Mutating a minibinder against MsrA

The target is peptide methionine sulfoxide reductase MsrA, from Bacteroidota.

Target sequence: MNNNFDTAYFAGGCFWCTEAIFKKIKGVINVLPGYTGGKVDNPNYNTVSKGYTDHVEAVKITYDSKVIKYDQLLNIFFSTHDPTTINRQGNDVGSHYKSAIFYVNSNQLQSINIFLEKLKKQKIFNKDIVTQISKFSKFYLAEVEHINYYELNKFQPYCNFVIKPKIDKLIDEFKEYLD

Starting binder sequence: EYTMDDMDDDDMDFLKMMIMALLGISDEQFEELLGEDAKKKKMRKKKLFKMYKIMVKYFQKRNQ

Predicted structure:
């Protein structure tokens, strides 16, 4: 019996960081880094990083919808990157680092729109959300040396250094102020 | 400005899910963080609004 898995496509900056975030999530079967959103065929890391292909660094997420829902993936996506900066993610500057979601069907598009309205209602972000919402077309797998990069390079300092210490401080802050 | 009076039941559920995703914690860990007195709806709403303010401040600062 073939597996009944679904696919999601997110661009949240450097695909090494995005891959690492989603790879740890229960219900996520596989995460592959690559390029999407541009019209140039067979892009590679060098041509995409020059910014002329219109491709963004993205991940292809295969997930079991019986274990994790698309809305839960959206929660992780919007919680773990900045969706308010044009053509950059933190210190990673370039149009290939833009925030984007590529939907594969109308149910995903509806979920995205509902999710965005909830973010706006609660004013979760104090700047406009600039995440590009586009229909998925084609995904080009990144070079072999980029696949599973974070795990194979064991806690690459940039992603862990920037993200984990800030989260630990946030947990401590919650504990202190809720008492 | 978003206030505690604006926060309905759907907003509280959404905020819970956002915080769990942000912190990488389970449902049980989230309820432990809130504490036993948060079983009462009024106290739960007050604590969730405090969490909201902390989370919004965190998002504003993380890339500045």
């Amino acid at each position: 019996m073939n597996n009944n898995f679904d696919t999601a496509y997110f661009a949240g900056g450097c695909f090494w960081c995005t891959e690492a975030i989603f790879k740890k999530i229960k219900g996520v079967i596989n995460v592959l880094p690559g390029y999407t959103g541009g019209k140039v065929d067979n892009p590679n890391y060098n041509t995409v990083s020059k910014g002329y292909t219109d491709h963004v660094e993205a991940v292809k997420i295969t997930y079991d919808s019986k274990v994790i829902k698309y809305d839960q993936l959206l929660n992780i996506f919007f919680s773990t990157h900045d969706p308010t900066t044009i053509n950059r993610q933190g210190n990673d500057v370039g149009s290939h680092y833009k925030s984007a979601i590529f939907y594969v069907n109308s149910n995903q598009l509806q979920s995205i729109n509902i999710f965005l309205e909830k973010l706006k209602k609660q004013k979760i972000f104090n700047k406009d959300i600039v995440t590009q919402i586009s229909k998925f077309s084609k995904f080009y797998l990144a070079e072999v040396e980029h696949i599973n990069y974070y795990e194979l390079n064991k806690f690459q300092p940039y992603c862990n250094f920037v993200i984990k210490p800030k989260i630990d401080k946030l947990i401590d802050e919650f504990k202190e102020y809720l008492d | 400005e978003y206030t505690m009076d604006d926060m309905d039941d759907d907003d509280m559920d959404f905020l819970k899910m956002m915080i769990m995703a942000l912190l990488g914690i389970s449902d049980e860990q989230f309820e432990e963080l809130l504490g036993e007195d948060a079983k009462k709806k009024k106290m739960r709403k007050k604590k969730l609004f405090k969490m909201y303010k902390i989370m919004v401040k965190y998002f504003q600062k993380r890339n500045q």

All structures and binding effects described here are predicted by computation, and none has been measured in the laboratory.

Trial 1. The binder's first helix takes histidine in place of Met17 and valine in place of Leu23. Met17 only grazes the target's Gln72 and Asn75, while Leu23 lies against its Leu170, Ile171 and Phe174. The variant outperforms the starting design in silico and becomes the current lead. Val23 trades the target's Phe174 for Ile167, and His17 stays peripheral. The shorter side chain may seat the helix better on this aliphatic patch, although neither mutation is tested alone.

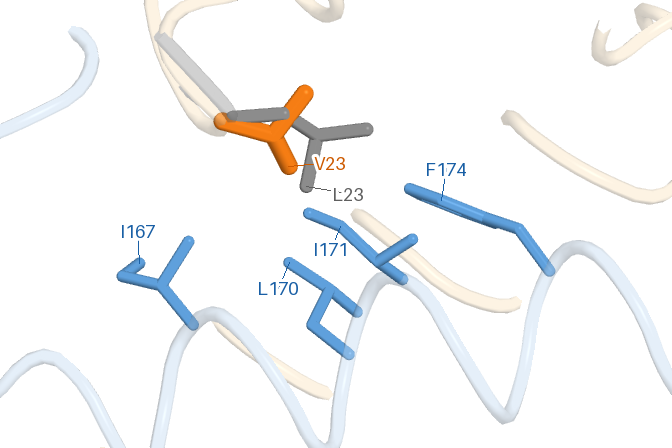
Valine in place of Leu23 near the target's Ile167, Leu170, Ile171 and Phe174, with the old side chain gray, the new one orange and target residues blue. Here and below, any dashes link polar atoms that lie close in one sampled model; only those that persist from model to model count as bonds in the text.

Trial 2. Next come phenylalanine in place of Leu22, which rests on the target's Ser79, Ile167 and Leu170, and valine in place of Gln60, which meets its Asn126 from the third helix. By the model, this variant is far less likely to bind than the current lead. Val60 keeps its partner, but Phe22 loses Ile167, and the binder's Met18, Val23 and Phe59 also give up contacts. The rigid ring may be disturbing its neighbors' fit.

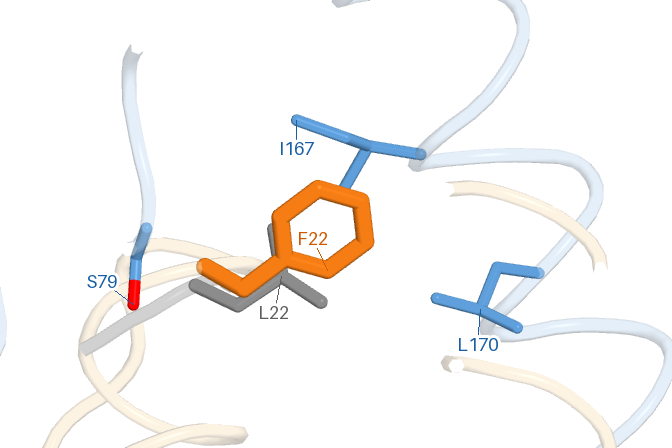
Phenylalanine in place of Leu22, with the target's Ser79, Ile167 and Leu170.

Trial 3. This trial puts tryptophan in place of Val23 and tyrosine in place of Val56. The first valine sits against the target's Ile167, Leu170 and Ile171, the second against its Ile124. The pair underperforms badly in silico, and the model cannot place the binder reliably. Either site may lack room for a large ring.

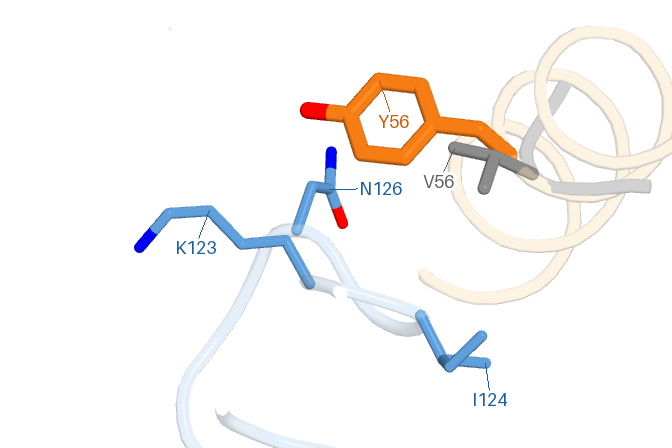
Tyrosine in place of Val56, overlaid on the lead's pose beside the target's Lys123, Ile124 and Asn126.

Trial 4. The binder receives tryptophan in place of Glu1 and arginine in place of Tyr52. Glu1 just brushes the target's Lys123. Tyr52, in the third helix, hydrogen-bonds to the backbone of the target's Gln122 and Lys123 and leans on Gln122 and Ile124. The model rates binding as much less likely and finds no dependable arrangement. Losing the tyrosine, which supplies both a flat surface and a hydroxyl, is the more plausible cause.

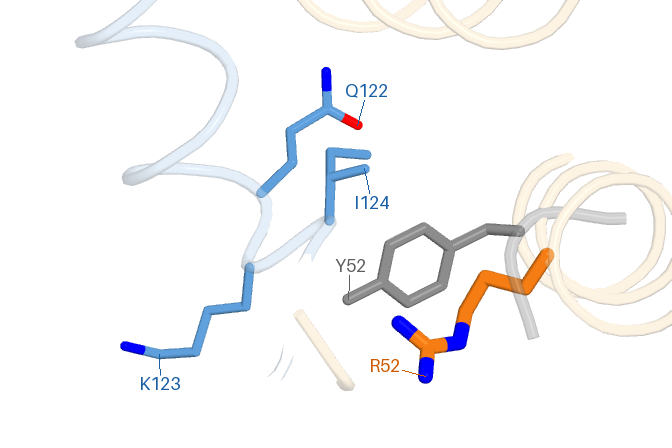
Arginine in place of Tyr52, superimposed on the lead's pose with the target's Gln122, Lys123 and Ile124.

Trial 5. Here the mutations are leucine in place of Tyr2 and tyrosine in place of Leu22. From the N-terminal loop, Tyr2 covers the target's Lys121, Gln122 and Lys123, while Leu22 contacts its Ser79, Ile167 and Leu170. In silico the variant underperforms the current lead by a wide margin, with no trustworthy docking. A bulky, polar-tipped ring may fit poorly at position 22, and the loop may also miss its aromatic.

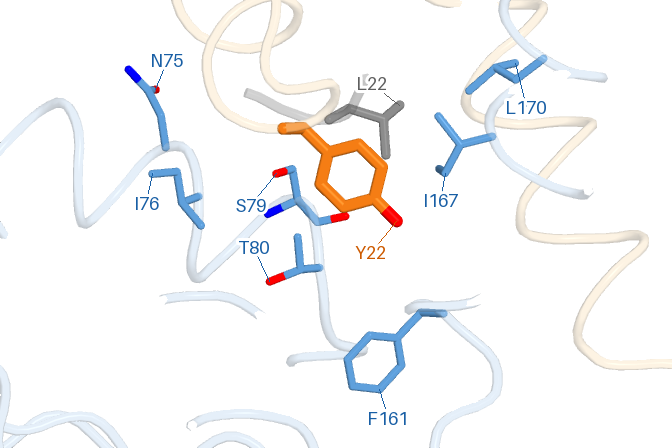
Tyrosine in place of Leu22, overlaid on the lead's pose near the target's Ser79, Ile167, Leu170 and surrounding residues.

Trial 6. The binder gets tryptophan in place of Ala21, which faces the target's Asn75 and Ile76, and tryptophan in place of Tyr58, which touches its Leu170. The result is less likely to bind, by the model. Both rings reach further, Trp21 to the target's Ile25 and Trp58 to its Lys166 and Ile167. However, the binder's Phe59 leaves the target's Ser79, and its Arg62 loses the hydrogen bond to that serine's backbone. The added bulk may cost more in fit than it gains in surface.

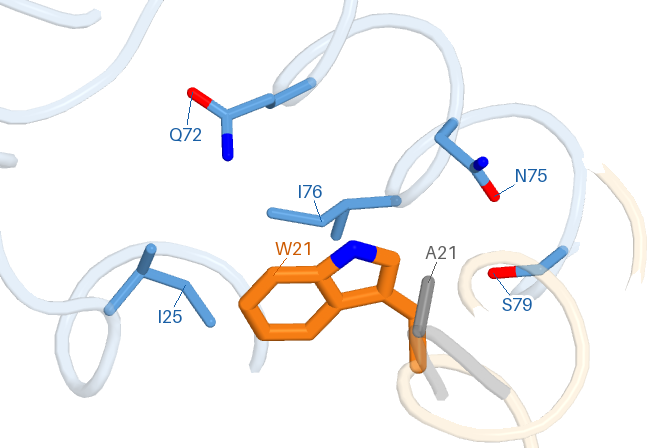
Tryptophan in place of Ala21, with the target's Ile25, Gln72, Asn75, Ile76 and Ser79.

Trial 7. The third helix takes tyrosine in place of Met51 and tyrosine in place of Met55. Met51 lies on the target's Phe174 and Leu178, and Met55 on its Ile124. This variant underperforms heavily in silico, and its position on the target is uncertain. Methionine can bend to follow a hydrophobic surface, which stiff rings a helical turn apart may be unable to do.

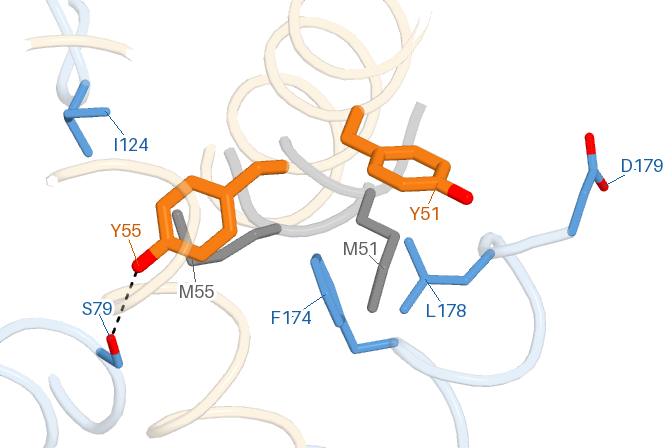
Tyrosines in place of Met51 and Met55, with the target's Ser79, Ile124, Phe174, Leu178 and Asp179.

Trial 8. Now there is aspartate in place of Ile19, which contacts the target's Phe174, and aspartate in place of Tyr52, the hydrogen-bond donor to the backbone of its Gln122 and Lys123. Binding becomes far less likely, by the model, and no convincing complex emerges. Carboxylates are costly to bury against hydrophobic residues, and aspartate cannot reproduce the tyrosine's reach or its donor group, so either mutation could be responsible.

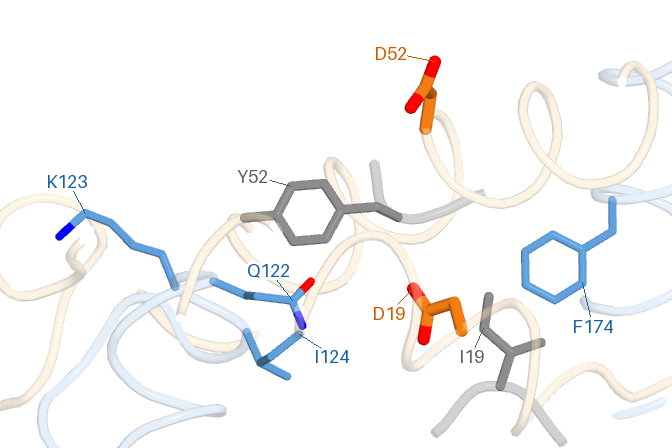
Aspartates in place of Ile19 and Tyr52, set on the lead's pose with the target's Gln122, Lys123, Ile124 and Phe174.

Trial 9. This variant combines phenylalanine in place of Leu22 with alanine in place of Ile54. Leu22 touches the target's Ser79, Ile167 and Leu170, and Ile54 its Glu173, Phe174 and Tyr177. It greatly underperforms the current lead in silico. Phe22 and the neighboring Val23 both leave the target's Ile167 and Leu170 and pick up its Phe174, while Ala54 no longer reaches Glu173. As in trial 2, a ring at position 22 seems to upset the packing, though the truncation may contribute.

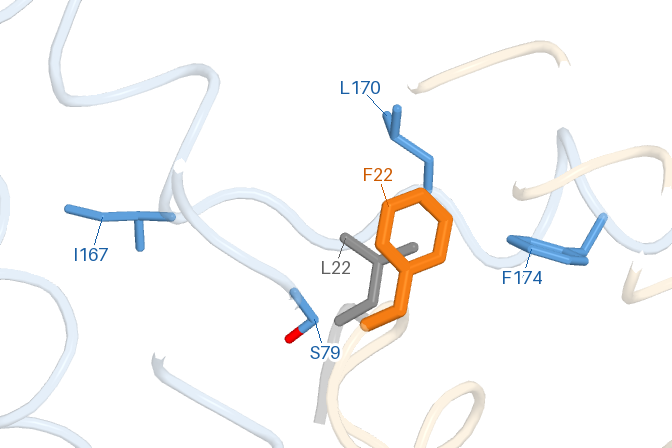
Phenylalanine in place of Leu22, beside the target's Ser79, Ile167, Leu170 and Phe174.

Trial 10. The third helix receives leucine in place of Lys50, which skims the target's Tyr177, and leucine in place of Ile54, which meets its Glu173, Phe174 and Tyr177. By the model, the variant is about as likely to bind as the current lead, and it is not carried forward. Leu54 keeps the isoleucine's partners and Leu50 remains marginal, which suggests that a similar aliphatic suffices at 54 and that extra hydrophobicity at 50 adds little.

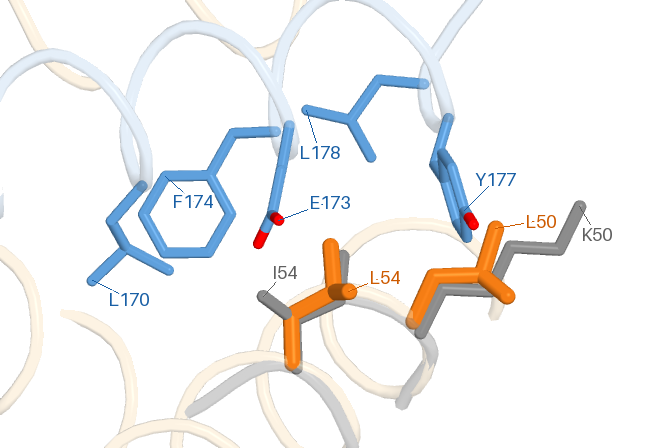
Leucines in place of Lys50 and Ile54, with the target's Leu170, Glu173, Phe174, Tyr177 and Leu178.

Trial 11. The mutations are valine in place of Leu22, at the target's Ser79, Ile167 and Leu170, and lysine in place of Leu33, which reaches from the second helix to its Phe174, Lys175 and Leu178. The model makes this variant much less likely to bind. Val22 retains only Leu170 and Lys33 only Leu178, and the first helix's other contacts rearrange. Valine is probably too short, and the new lysine may be unwelcome near the target's Lys175.

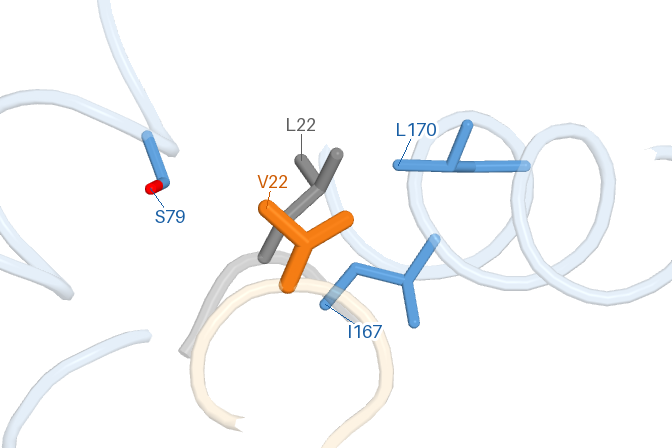
Valine in place of Leu22, with the target's Ser79, Ile167 and Leu170.

Trial 12. The binder takes leucine in place of Glu1, which has only a glancing contact with the target's Lys123, and histidine in place of Phe14, which nestles against its Phe115, Lys118 and Leu119 from the first helix. The pair underperforms sharply in silico, leaving the binding mode unresolved. The more polar histidine is probably a poor partner for this largely hydrophobic patch, though the terminal mutation cannot be excluded.

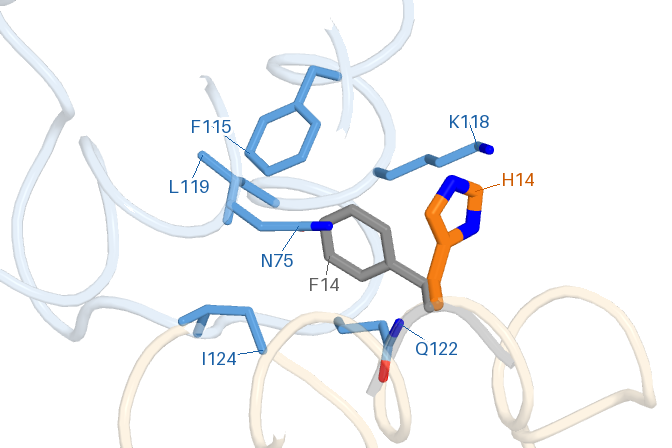
Histidine in place of Phe14, overlaid on the lead's pose near the target's Phe115, Lys118, Leu119 and adjacent residues.

Trial 13. The N-terminal loop gets isoleucine in place of Glu1, at the fringe of the target's Lys123, and tyrosine in place of Asp8, which forms a salt bridge with its Lys121. This variant is far less likely to bind, by the model, which settles on no reliable placement. Both mutations remove negative charge beside target lysines, so lost electrostatic attraction is a reasonable explanation.

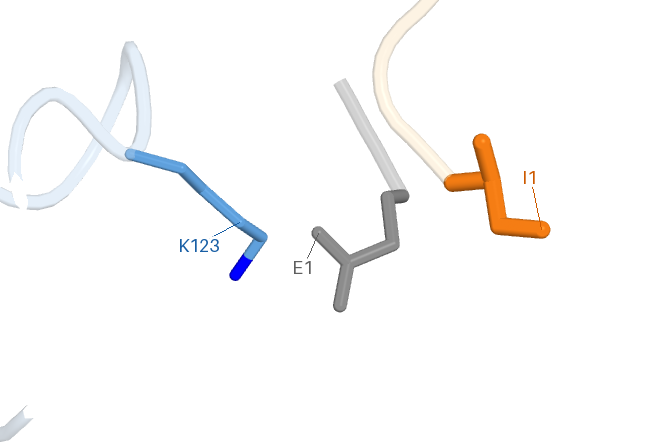
Isoleucine in place of Glu1, superimposed on the lead's pose beside the target's Lys123.

Trial 14. This trial pairs phenylalanine in place of Met18 with leucine in place of Phe59. Met18 contacts the target's Ser79, Phe115 and Leu119, and Phe59 its Ser79, Ile124 and Phe125. The variant outperforms the current lead in silico and replaces it, so both mutations are carried forward. Phe18 keeps Ser79 and Leu119 and exchanges Phe115 for Phe78 and Ile124. Leu59 withdraws almost entirely, and the binder's Arg62 gains the target's Phe161. The first helix appears to take over aromatic packing from the third, perhaps using room that the smaller leucine frees, but the two effects are not separated.

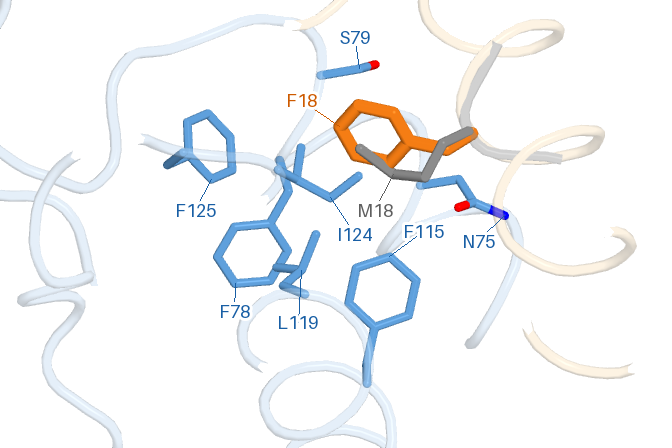
Phenylalanine in place of Met18, among the target's Asn75, Phe78, Ser79, Phe115, Leu119, Ile124 and Phe125.

Trial 15. Next are tyrosine in place of Phe14, which sits against the target's Phe115, Lys118 and Leu119, and phenylalanine in place of Leu34, which scarcely reaches its Leu178 from the second helix. In silico the variant underperforms the current lead severely and cannot be docked with confidence. Together with trial 12, this suggests that position 14 dislikes polar atoms on its ring, although the larger residue at 34 could also disturb the binder's fold.

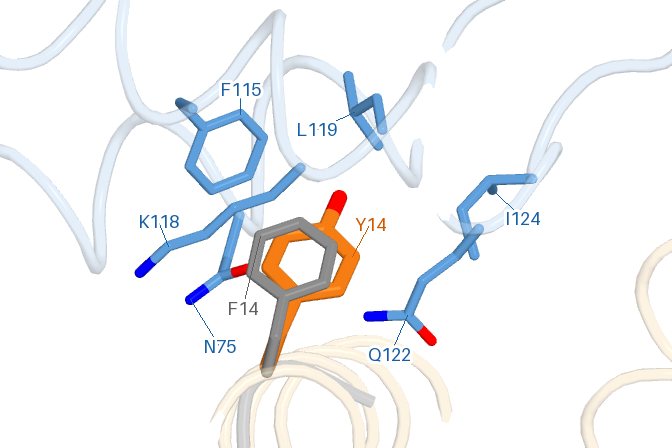
Tyrosine in place of Phe14, overlaid on the lead's pose near the target's Phe115, Lys118, Leu119 and their neighbors.

Trial 16. The binder receives glutamate in place of Tyr2, which lies along the target's Lys121, Gln122 and Lys123, and arginine in place of Asn63, which touches its Asp82. The model finds binding much less likely and offers no credible complex. Both new charges look complementary to the target, yet that is not enough. As in trial 5, the tyrosine's broad surface may be what is missing, though the arginine's part is unknown.

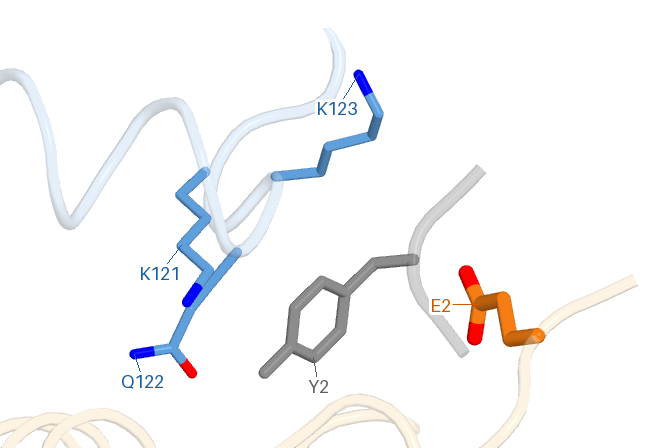
Glutamate in place of Tyr2, set on the lead's pose with the target's Lys121, Gln122 and Lys123.

Trial 17. The mutations are isoleucine in place of Leu22, which now contacts the target's Ser79 and Leu170, and leucine in place of Met51, which rests on its Phe174 and Leu178. The variant underperforms the current lead in silico. Leu51 keeps the methionine's partners, whereas Ile22 loses Leu170. Since larger and smaller replacements also fared poorly, leucine's particular shape may matter at position 22, though every replacement there came with another mutation.

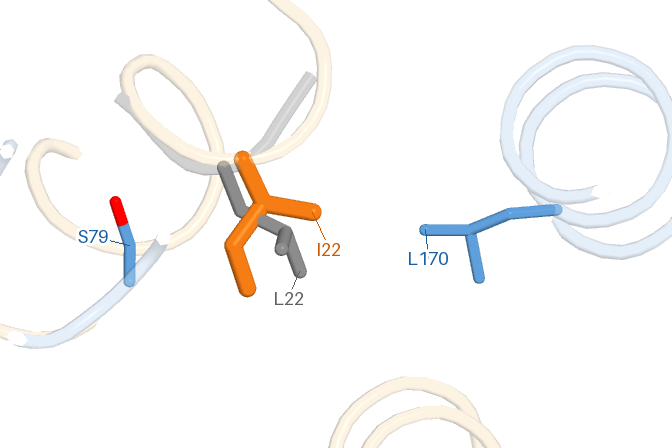
Isoleucine in place of Leu22, with the target's Ser79 and Leu170.

The best design overall is the variant from trial 14, which carries His17, Phe18, Val23 and Leu59. It far outperforms the starting design in silico, and its interface is predicted with confidence.

Final binder sequence: EYTMDDMDDDDMDFLKHFIMALVGISDEQFEELLGEDAKKKKMRKKKLFKMYKIMVKYLQKRNQ

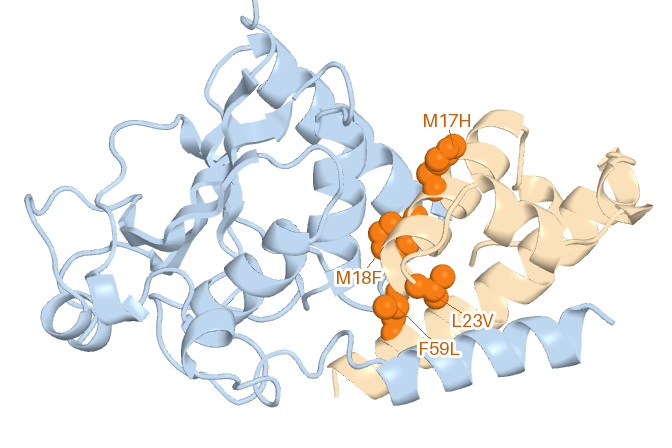
The final complex, with the target pale blue, the binder pale orange and the side chains that differ from the start as orange spheres.

Because the mutations came in pairs, preferences at single positions remain inferences. The predictions favor a binder that covers two hydrophobic regions of MsrA with closely fitted side chains. Around the target's Phe78, Phe115, Leu119 and Ile124, they favor phenylalanines at binder positions 14 and 18, with the smaller leucine at 59. Along the target's Ile167, Leu170, Ile171, Phe174 and Leu178, they favor aliphatic residues: isoleucine at 19, leucine at 22 and 33, valine at 23, methionine at 51, and isoleucine or leucine at 54.

At the edges, the favored design meets the target's Lys121 to Lys123 with the binder's Tyr2, salt bridges from Asp8 and Asp11, and hydrogen bonds from Tyr52 to the target backbone. The binder's Arg62 likewise bonds to the backbone of the target's Ser79 and His81. The predictions argue against large rings at binder positions 21 to 23, 51, 55 and 56, polar rings at 14, charges at 19 and 33, and removing the tyrosines and acids that face the target's lysines. Throughout, they favor a matching shape over added bulk.